Design review of a minibinder against a probable bacterial inosine/xanthosine triphosphatase

The starting design is a helical minibinder of 79 residues that rests its first and third helices against the target, a probable inosine/xanthosine triphosphatase. All structures and binding outcomes here come from computation, not experiment.

Target: MKKLIFSVGTRNQIKIKAVSSIVKEYWPKAEVVSVEISSRASTQPKTNKETKNGAITRAKKSLEQHKEADYGVGLESGIEFREDGLWTFGWVAIINRNGIMGLAKTIEFRLPDKMADLIRGGVEQGQADAIVFKRSDRGEKEGTVGLLTKGKVKRAEAFSQAVIFALVPFLNSKYYD

Starting design: MLRKMLQRLLDLLAKYAFSDDEEDRREFLEEAREIIKEFKQEMKTVNDSKEEKEQMLRILKLIEEIVEDYEEELREEEQ

This is the structural model for those sequences.
Amino acid sequence: MKKLIFSVGTRNQIKIKAVSSIVKEYWPKAEVVSVEISSRASTQPKTNKETKNGAITRAKKSLEQHKEADYGVGLESGIEFREDGLWTFGWVAIINRNGIMGLAKTIEFRLPDKMADLIRGGVEQGQADAIVFKRSDRGEKEGTVGLLTKGKVKRAEAFSQAVIFALVPFLNSKYYD
Amino acid sequence: MLRKMLQRLLDLLAKYAFSDDEEDRREFLEEAREIIKEFKQEMKTVNDSKEEKEQMLRILKLIEEIVEDYEEELREEEQ
């Protein structure tokens, strides 16, 4: 009766829920604990590479901070200016104590040009969301993803898919080193 | 100068977006309109590059569109 422990390097409840819901589908008795990662210099990564590395760092640090954990999990949201506009995505990193790491990216998509202009002008993304989207449109939808997909995809669901794919090496260890 | 005016405008829009009070929201938009008017006067006299002026004007145009949308929202609530 081995209970797997997943240490998640965030206090963000949406991200914690995404991890907890998925790992408990594979391991119903799994325990998910959250730890705060000390990072006050950056609000949100602005490149794909920075976002990926942020997730990896959070996964490694969460595993280091919780000695009883079997896995460290890091989730990081990011944006990136490209030739055709501003894109948003997330990364998930999962690492075990042997150093084996699973990595996955959420589906990415282009944000509205109005948001890109505001962020290029120095507005924080959270404020840009509030400014661009009408109050009536922001109703009960979860975050920017939920609003822009008209409720078809919630932020937790987008990260949950990435968690599933980040788990692939651990679900299929005979095919992965 | 002009960049500080743009930042104040964005702050006012954020205050509007997070406020539930109609009187406060109306006051934020009224102040925004005053700053937009001043911004346009100051723009006529600045010696910034063409690229800098175009960038600031794009941001100002976006702010004006948002202010107009917010003003329409308030008018609809008053019905």

The binder's Leu10, Leu13 and Ile66 cover the target's Val123 and Ile131, while Leu62 lies against Lys114, Asp117 and Leu118. Binder Asp20 forms a salt bridge with target Arg135. Throughout, residues numbered above 100 are the target's and the rest are the binder's. Each trial is compared with the reference, the best design up to that point.

Trial 1 changes alanine 17 to isoleucine, glutamate 65 to asparagine and glutamate 73 to methionine, and predicted affinity falls. The binder can no longer be placed reliably. Ala17 sits against the target's Ala130, with its backbone hydrogen-bonded to Arg135 and Arg138, so a branched side chain may crowd that spot, although the other mutations could also be responsible.

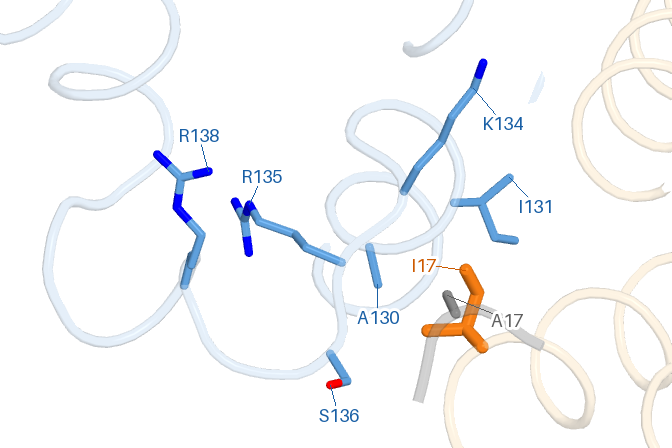
Alanine 17 to isoleucine near target Ala130, Arg135 and Arg138, with the old side chain gray, the new one orange and target residues blue. Here and below, any dashes link polar atoms that lie close in one sampled model; a bond that most other predictions lack is treated as absent in the text.

Trial 2 takes isoleucine 66 to alanine. Predicted affinity rises, and this becomes the reference. Alanine still touches the target's Ile131, but the binder shifts, bringing Leu10 against Gln127 and giving up hydrogen bonds from Tyr16 and Tyr70. The smaller side chain probably lets the helices settle more comfortably around Ile131.

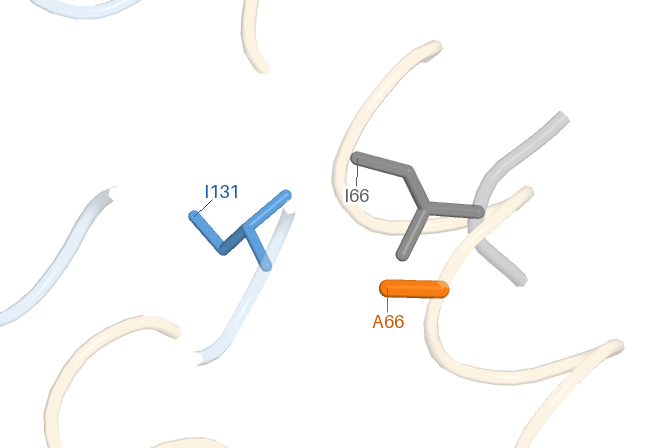
Isoleucine 66 to alanine beside target Ile131.

In trial 3, leucine 10 to phenylalanine lowers predicted affinity. Both side chains meet the target's Val123, Gln127 and Ile131, so the ring finds no new partner and may simply be too bulky.

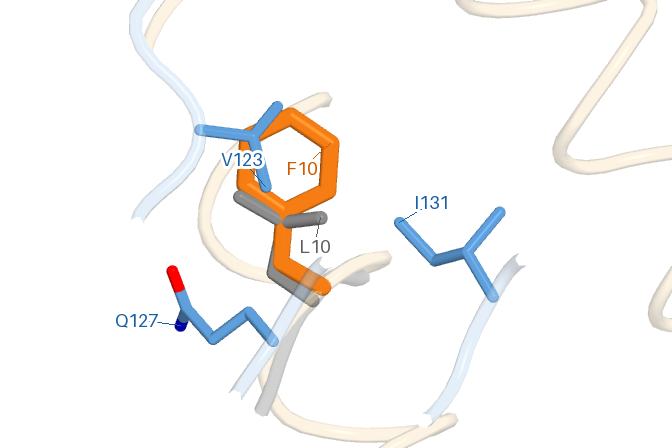
Leucine 10 to phenylalanine among target Val123, Gln127 and Ile131.

With alanine 14 to tyrosine, trial 4 raises predicted affinity, and the mutation is kept. Alanine only grazes the target's Ala130, whereas tyrosine lies against Gly126 and Gln127. Glycine leaves the helix backbone exposed, which plausibly offers a good seat for a flat ring.

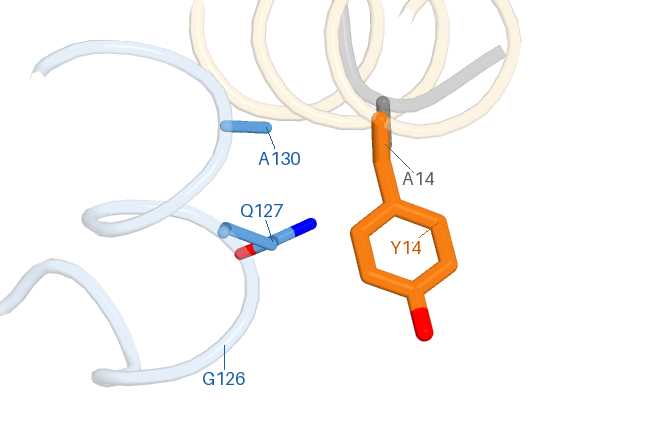
Alanine 14 to tyrosine near target Gly126, Gln127 and Ala130.

Trial 5, phenylalanine 18 to asparagine, leaves predicted affinity about level, and the reference stands. The ring's packing against the target's Arg138 dwindles to a light touch, which suggests that it contributes little.

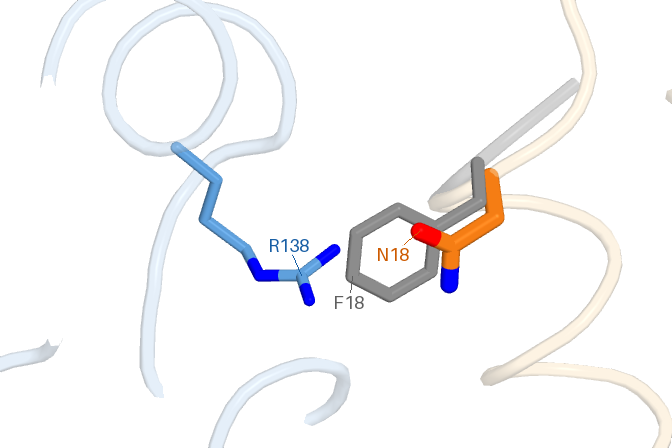
Phenylalanine 18 to asparagine beside target Arg138.

Trial 6 turns aspartate 11 to leucine, and predicted affinity falls. Aspartate hydrogen-bonds to the target's Gln127, while leucine only brushes it. Losing that polar contact is the likely cost in this reference.

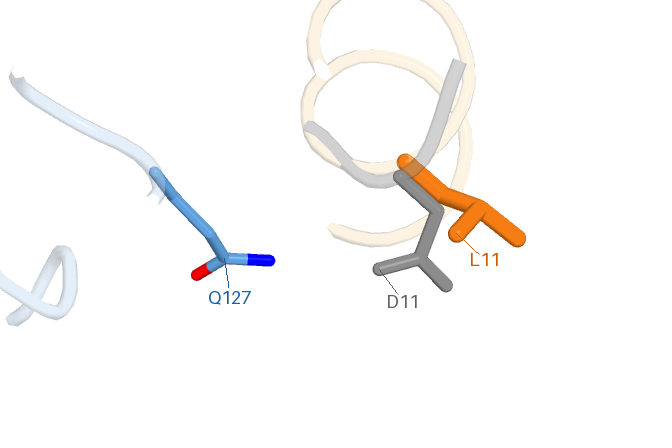
Aspartate 11 to leucine beside target Gln127.

Isoleucine 35 to valine, in trial 7, makes no real difference to predicted affinity and is not kept. The position is on the binder's second helix, and neither side chain keeps contact with the target.

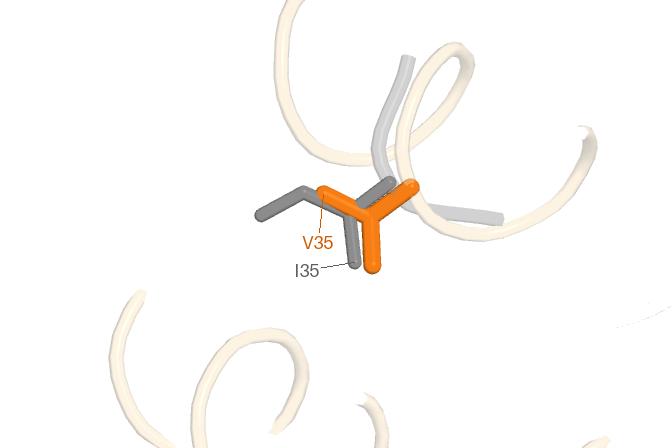
Isoleucine 35 to valine, with no target residue near enough to show.

Trial 8 tries leucine 10 to phenylalanine with Tyr14 now present, and predicted affinity falls sharply. The ring has the same neighbours as leucine, but the binder's Ile59 loses contact with the target's Val123. Extra bulk here may wedge the surfaces apart.

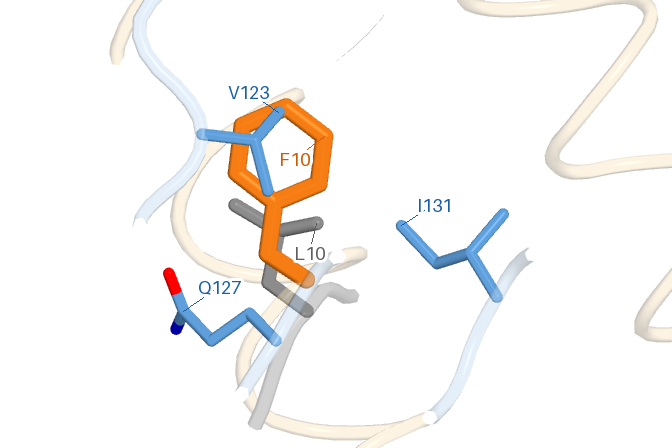
Leucine 10 to phenylalanine against target Val123, Gln127 and Ile131.

Trial 9 combines leucine 10 to alanine, asparagine 47 to threonine and tyrosine 70 to phenylalanine. Predicted affinity rises, and all three are carried forward. Ala10 retains only the contact with the target's Gln127, and position 47 stays off the interface. Without the hydroxyl, Phe70 gives up hydrogen bonds to the backbone of Ala130 and Phe133. Elsewhere, the binder's Asp69 reaches Lys134, Tyr16 and Glu73 hydrogen-bond to Arg135, and Asp11 loses its bond to Gln127. Relief of crowding at position 10 would fit the phenylalanine results, but no mutation can be credited separately.

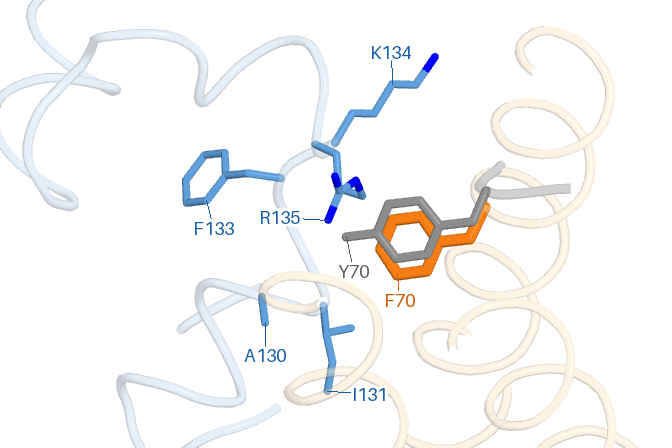
Tyrosine 70 to phenylalanine near target Ala130, Ile131, Phe133 and Lys134.

Trial 10 changes alanine 10 to leucine, leucine 13 to lysine and aspartate 20 to asparagine, and predicted affinity falls steeply. No dependable binding arrangement emerges. The mutations restore bulk near the target's Gln127, put a charge where Leu13 covers the hydrophobic Ile131, and remove the charge that pairs with Arg135. Any of these could contribute.

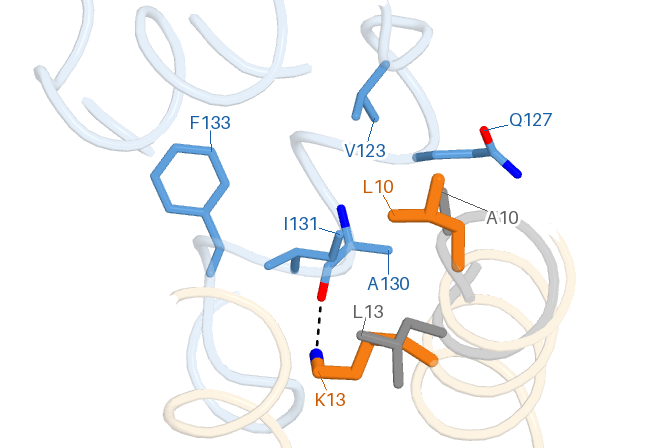
Alanine 10 to leucine and leucine 13 to lysine near target Val123, Gln127 and Ile131.

Predicted affinity falls with glutamate 73 to arginine in trial 11. Glutamate hydrogen-bonds to the target's backbone at Arg135 and Ser136, whereas arginine engages Lys134 instead, and the binder's Tyr16 loses its hold on Arg135. A positive charge probably suits this basic loop poorly.

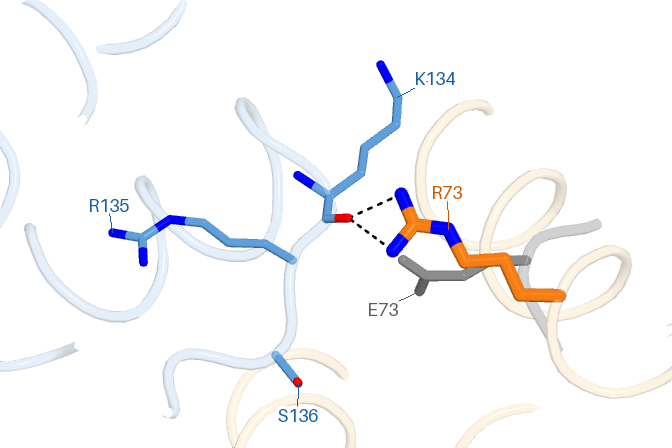
Glutamate 73 to arginine beside target Lys134, Arg135 and Ser136.

Trial 12, leucine 62 to isoleucine, barely moves predicted affinity, so the reference stays. Isoleucine keeps the target's Lys114 and Leu118 and adds Asp117, while the binder's Asp69 leaves Lys134. Either hydrophobic shape appears to serve.

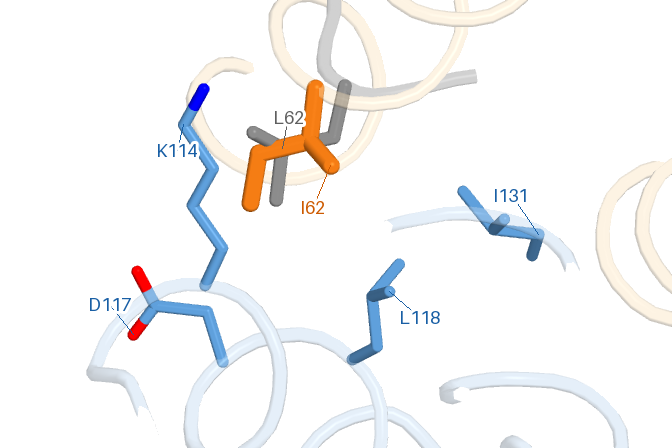
Leucine 62 to isoleucine near target Lys114, Asp117 and Leu118.

Trial 13 brings together leucine 6 to valine, phenylalanine 18 to asparagine and lysine 53 to isoleucine. Predicted affinity holds steady, and none is adopted. Asn18 hydrogen-bonds to the target's Ser136, Val6 skims Gly121 and Val123, and position 53 stays clear. Binder Arg3 gains a hydrogen bond to the Arg120 backbone, but Asp20 loses its salt bridge, so gains and losses may cancel.

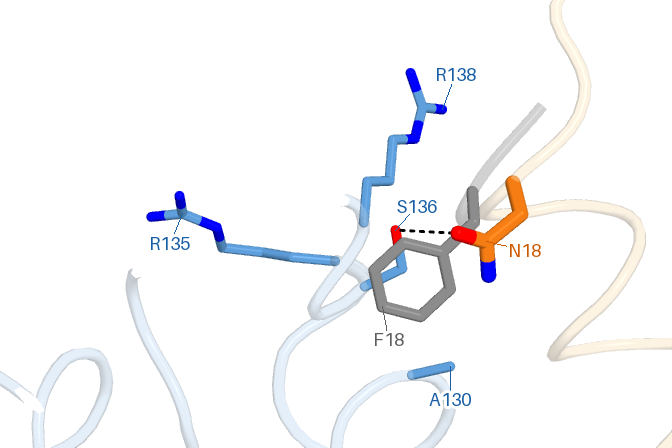
Phenylalanine 18 to asparagine near target Arg135, Ser136 and Arg138.

In trial 14, arginine 25 to threonine, arginine 58 to histidine and glutamate 65 to lysine leave predicted affinity much the same, and the reference remains. Thr25 removes a positive charge near the target's Arg135, and His58 hydrogen-bonds to Asp117. Those apparent benefits may be offset by the loss of salt bridges from Glu65 to Lys114 and from Asp20 to Arg135.

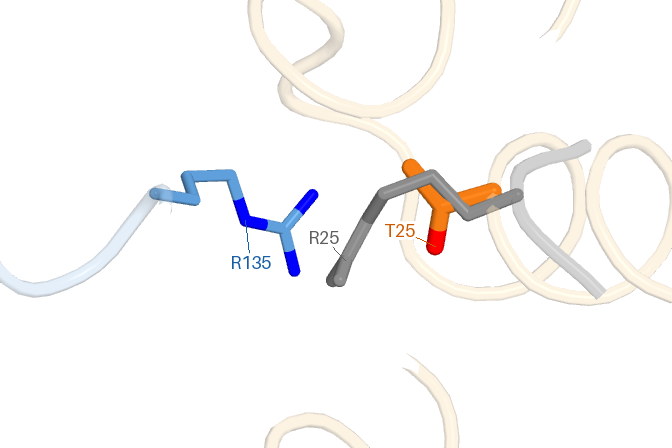
Arginine 25 to threonine beside target Arg135.

Trial 15 changes glutamine 55 to leucine, with predicted affinity essentially unchanged and no new reference. Glutamine hardly reaches the target, while leucine rests against Asp117 and Arg120, presumably along their carbon segments. The binder's Arg3 and Leu6 move onto Gly121, but Ile59 leaves it and the Glu65 salt bridge opens.

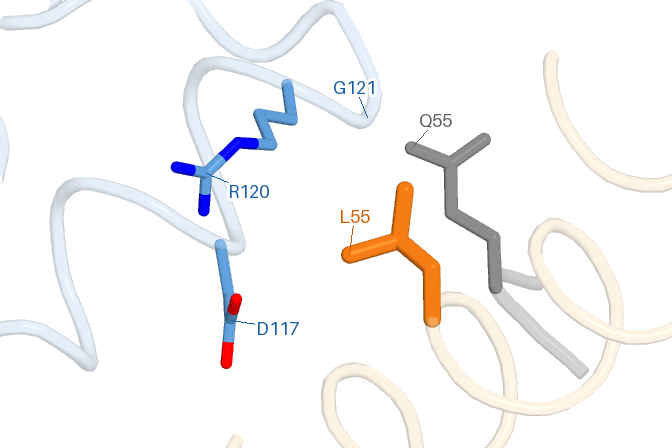
Glutamine 55 to leucine near target Asp117, Arg120 and Gly121.

Trial 16 joins phenylalanine 18 to asparagine, glutamine 55 to leucine and leucine 62 to isoleucine. Predicted affinity rises, making this the reference. Asn18 lies against the target's Ser136 and hydrogen-bonds to the Asp137 backbone, Leu55 covers Asp117 and Arg120, and Ile62 retains Lys114 and Leu118. Binder Arg3 and Leu6 again meet Gly121, while Tyr16 releases Arg135. Each mutation is neutral when tried alone, so the benefit seems to come from combining them, perhaps by securing both ends of the site.

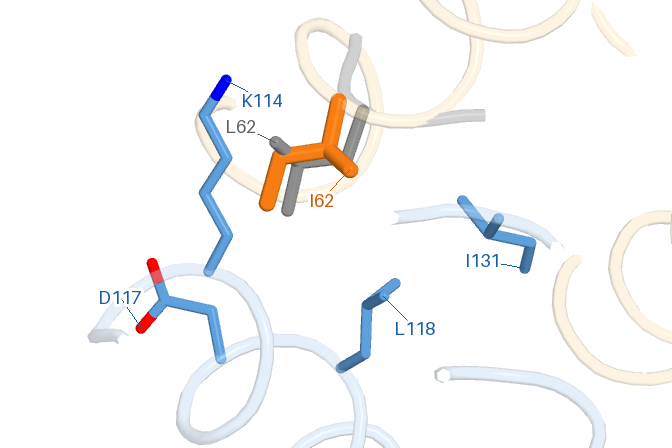
Leucine 62 to isoleucine among target Lys114, Asp117, Leu118 and Ile131.

Trial 17 applies aspartate 11 to leucine to this reference. Predicted affinity stays level, and aspartate is retained. Both residues only graze the target's Gln127, though the binder's Gln7 loses a hydrogen bond to Gly122. Unlike in trial 6, Asp11 has no bond to Gln127 to lose, which may explain the difference.

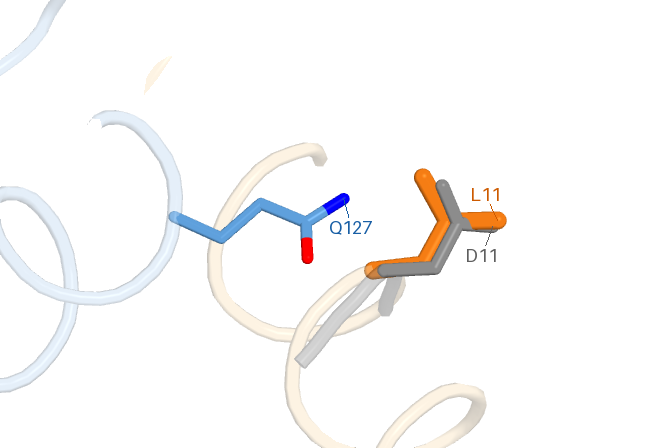
Aspartate 11 to leucine next to target Gln127.

Trial 18 makes isoleucine 35 to valine, glutamate 65 to aspartate and leucine 74 to valine, and predicted affinity shows no clear change. Positions 35 and 74 remain off the interface. The shorter Asp65 no longer pairs with the target's Lys114, suggesting that this salt bridge is dispensable. The reference stays.

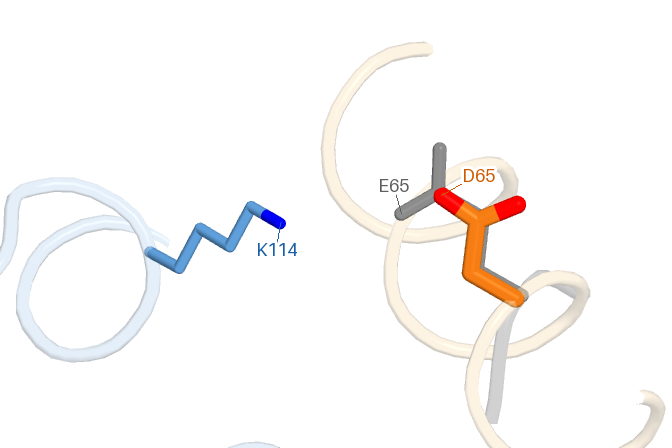
Glutamate 65 to aspartate near target Lys114.

The best design overall comes from trial 16. It carries Ala10, Tyr14, Asn18, Thr47, Leu55, Ile62, Ala66 and Phe70, has a confidently modelled interface, and far exceeds the start in predicted affinity.

Final design: MLRKMLQRLADLLYKYANSDDEEDRREFLEEAREIIKEFKQEMKTVTDSKEEKELMLRILKIIEEAVEDFEEELREEEQ

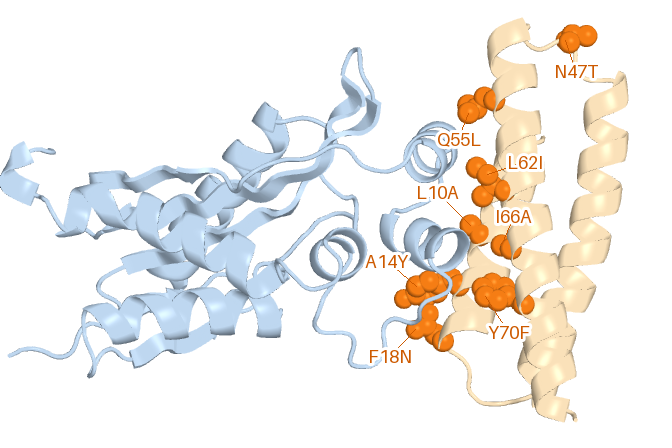
The final complex, with the target pale blue, the binder pale orange and side chains that differ from the start as orange spheres.

The predictions favor a hydrophobic centre without excess bulk. Around the target's Val123, Gln127 and Ile131, that means alanine at binder position 66 and probably at 10, with Leu13 and Ile63 covering Ile131. There is room for a tyrosine at 14, which lies over Gly126 and Gln127 and finally hydrogen-bonds to Asp137. The single mutations at 14 and 66 give the clearest evidence of benefit.

Along the target's stretch from Lys114 to Arg120, the favored design presents aliphatic side chains at 55, 59 and 62, with Leu55 and Ile62 helping only in a combination that includes the polar Asn18 at the other end of the site. Arg3 and Gln7 hydrogen-bond to the backbone from Arg120 to Gly122, and Asp20 and Asp69 pair with the basic loop at Arg138 and Lys134. Individual salt bridges appear less decisive than fit. The predictions argue against phenylalanine at 10 and arginine at 73 and, less certainly because they are only tested in groups, against a branched residue at 17 or a charge at 13.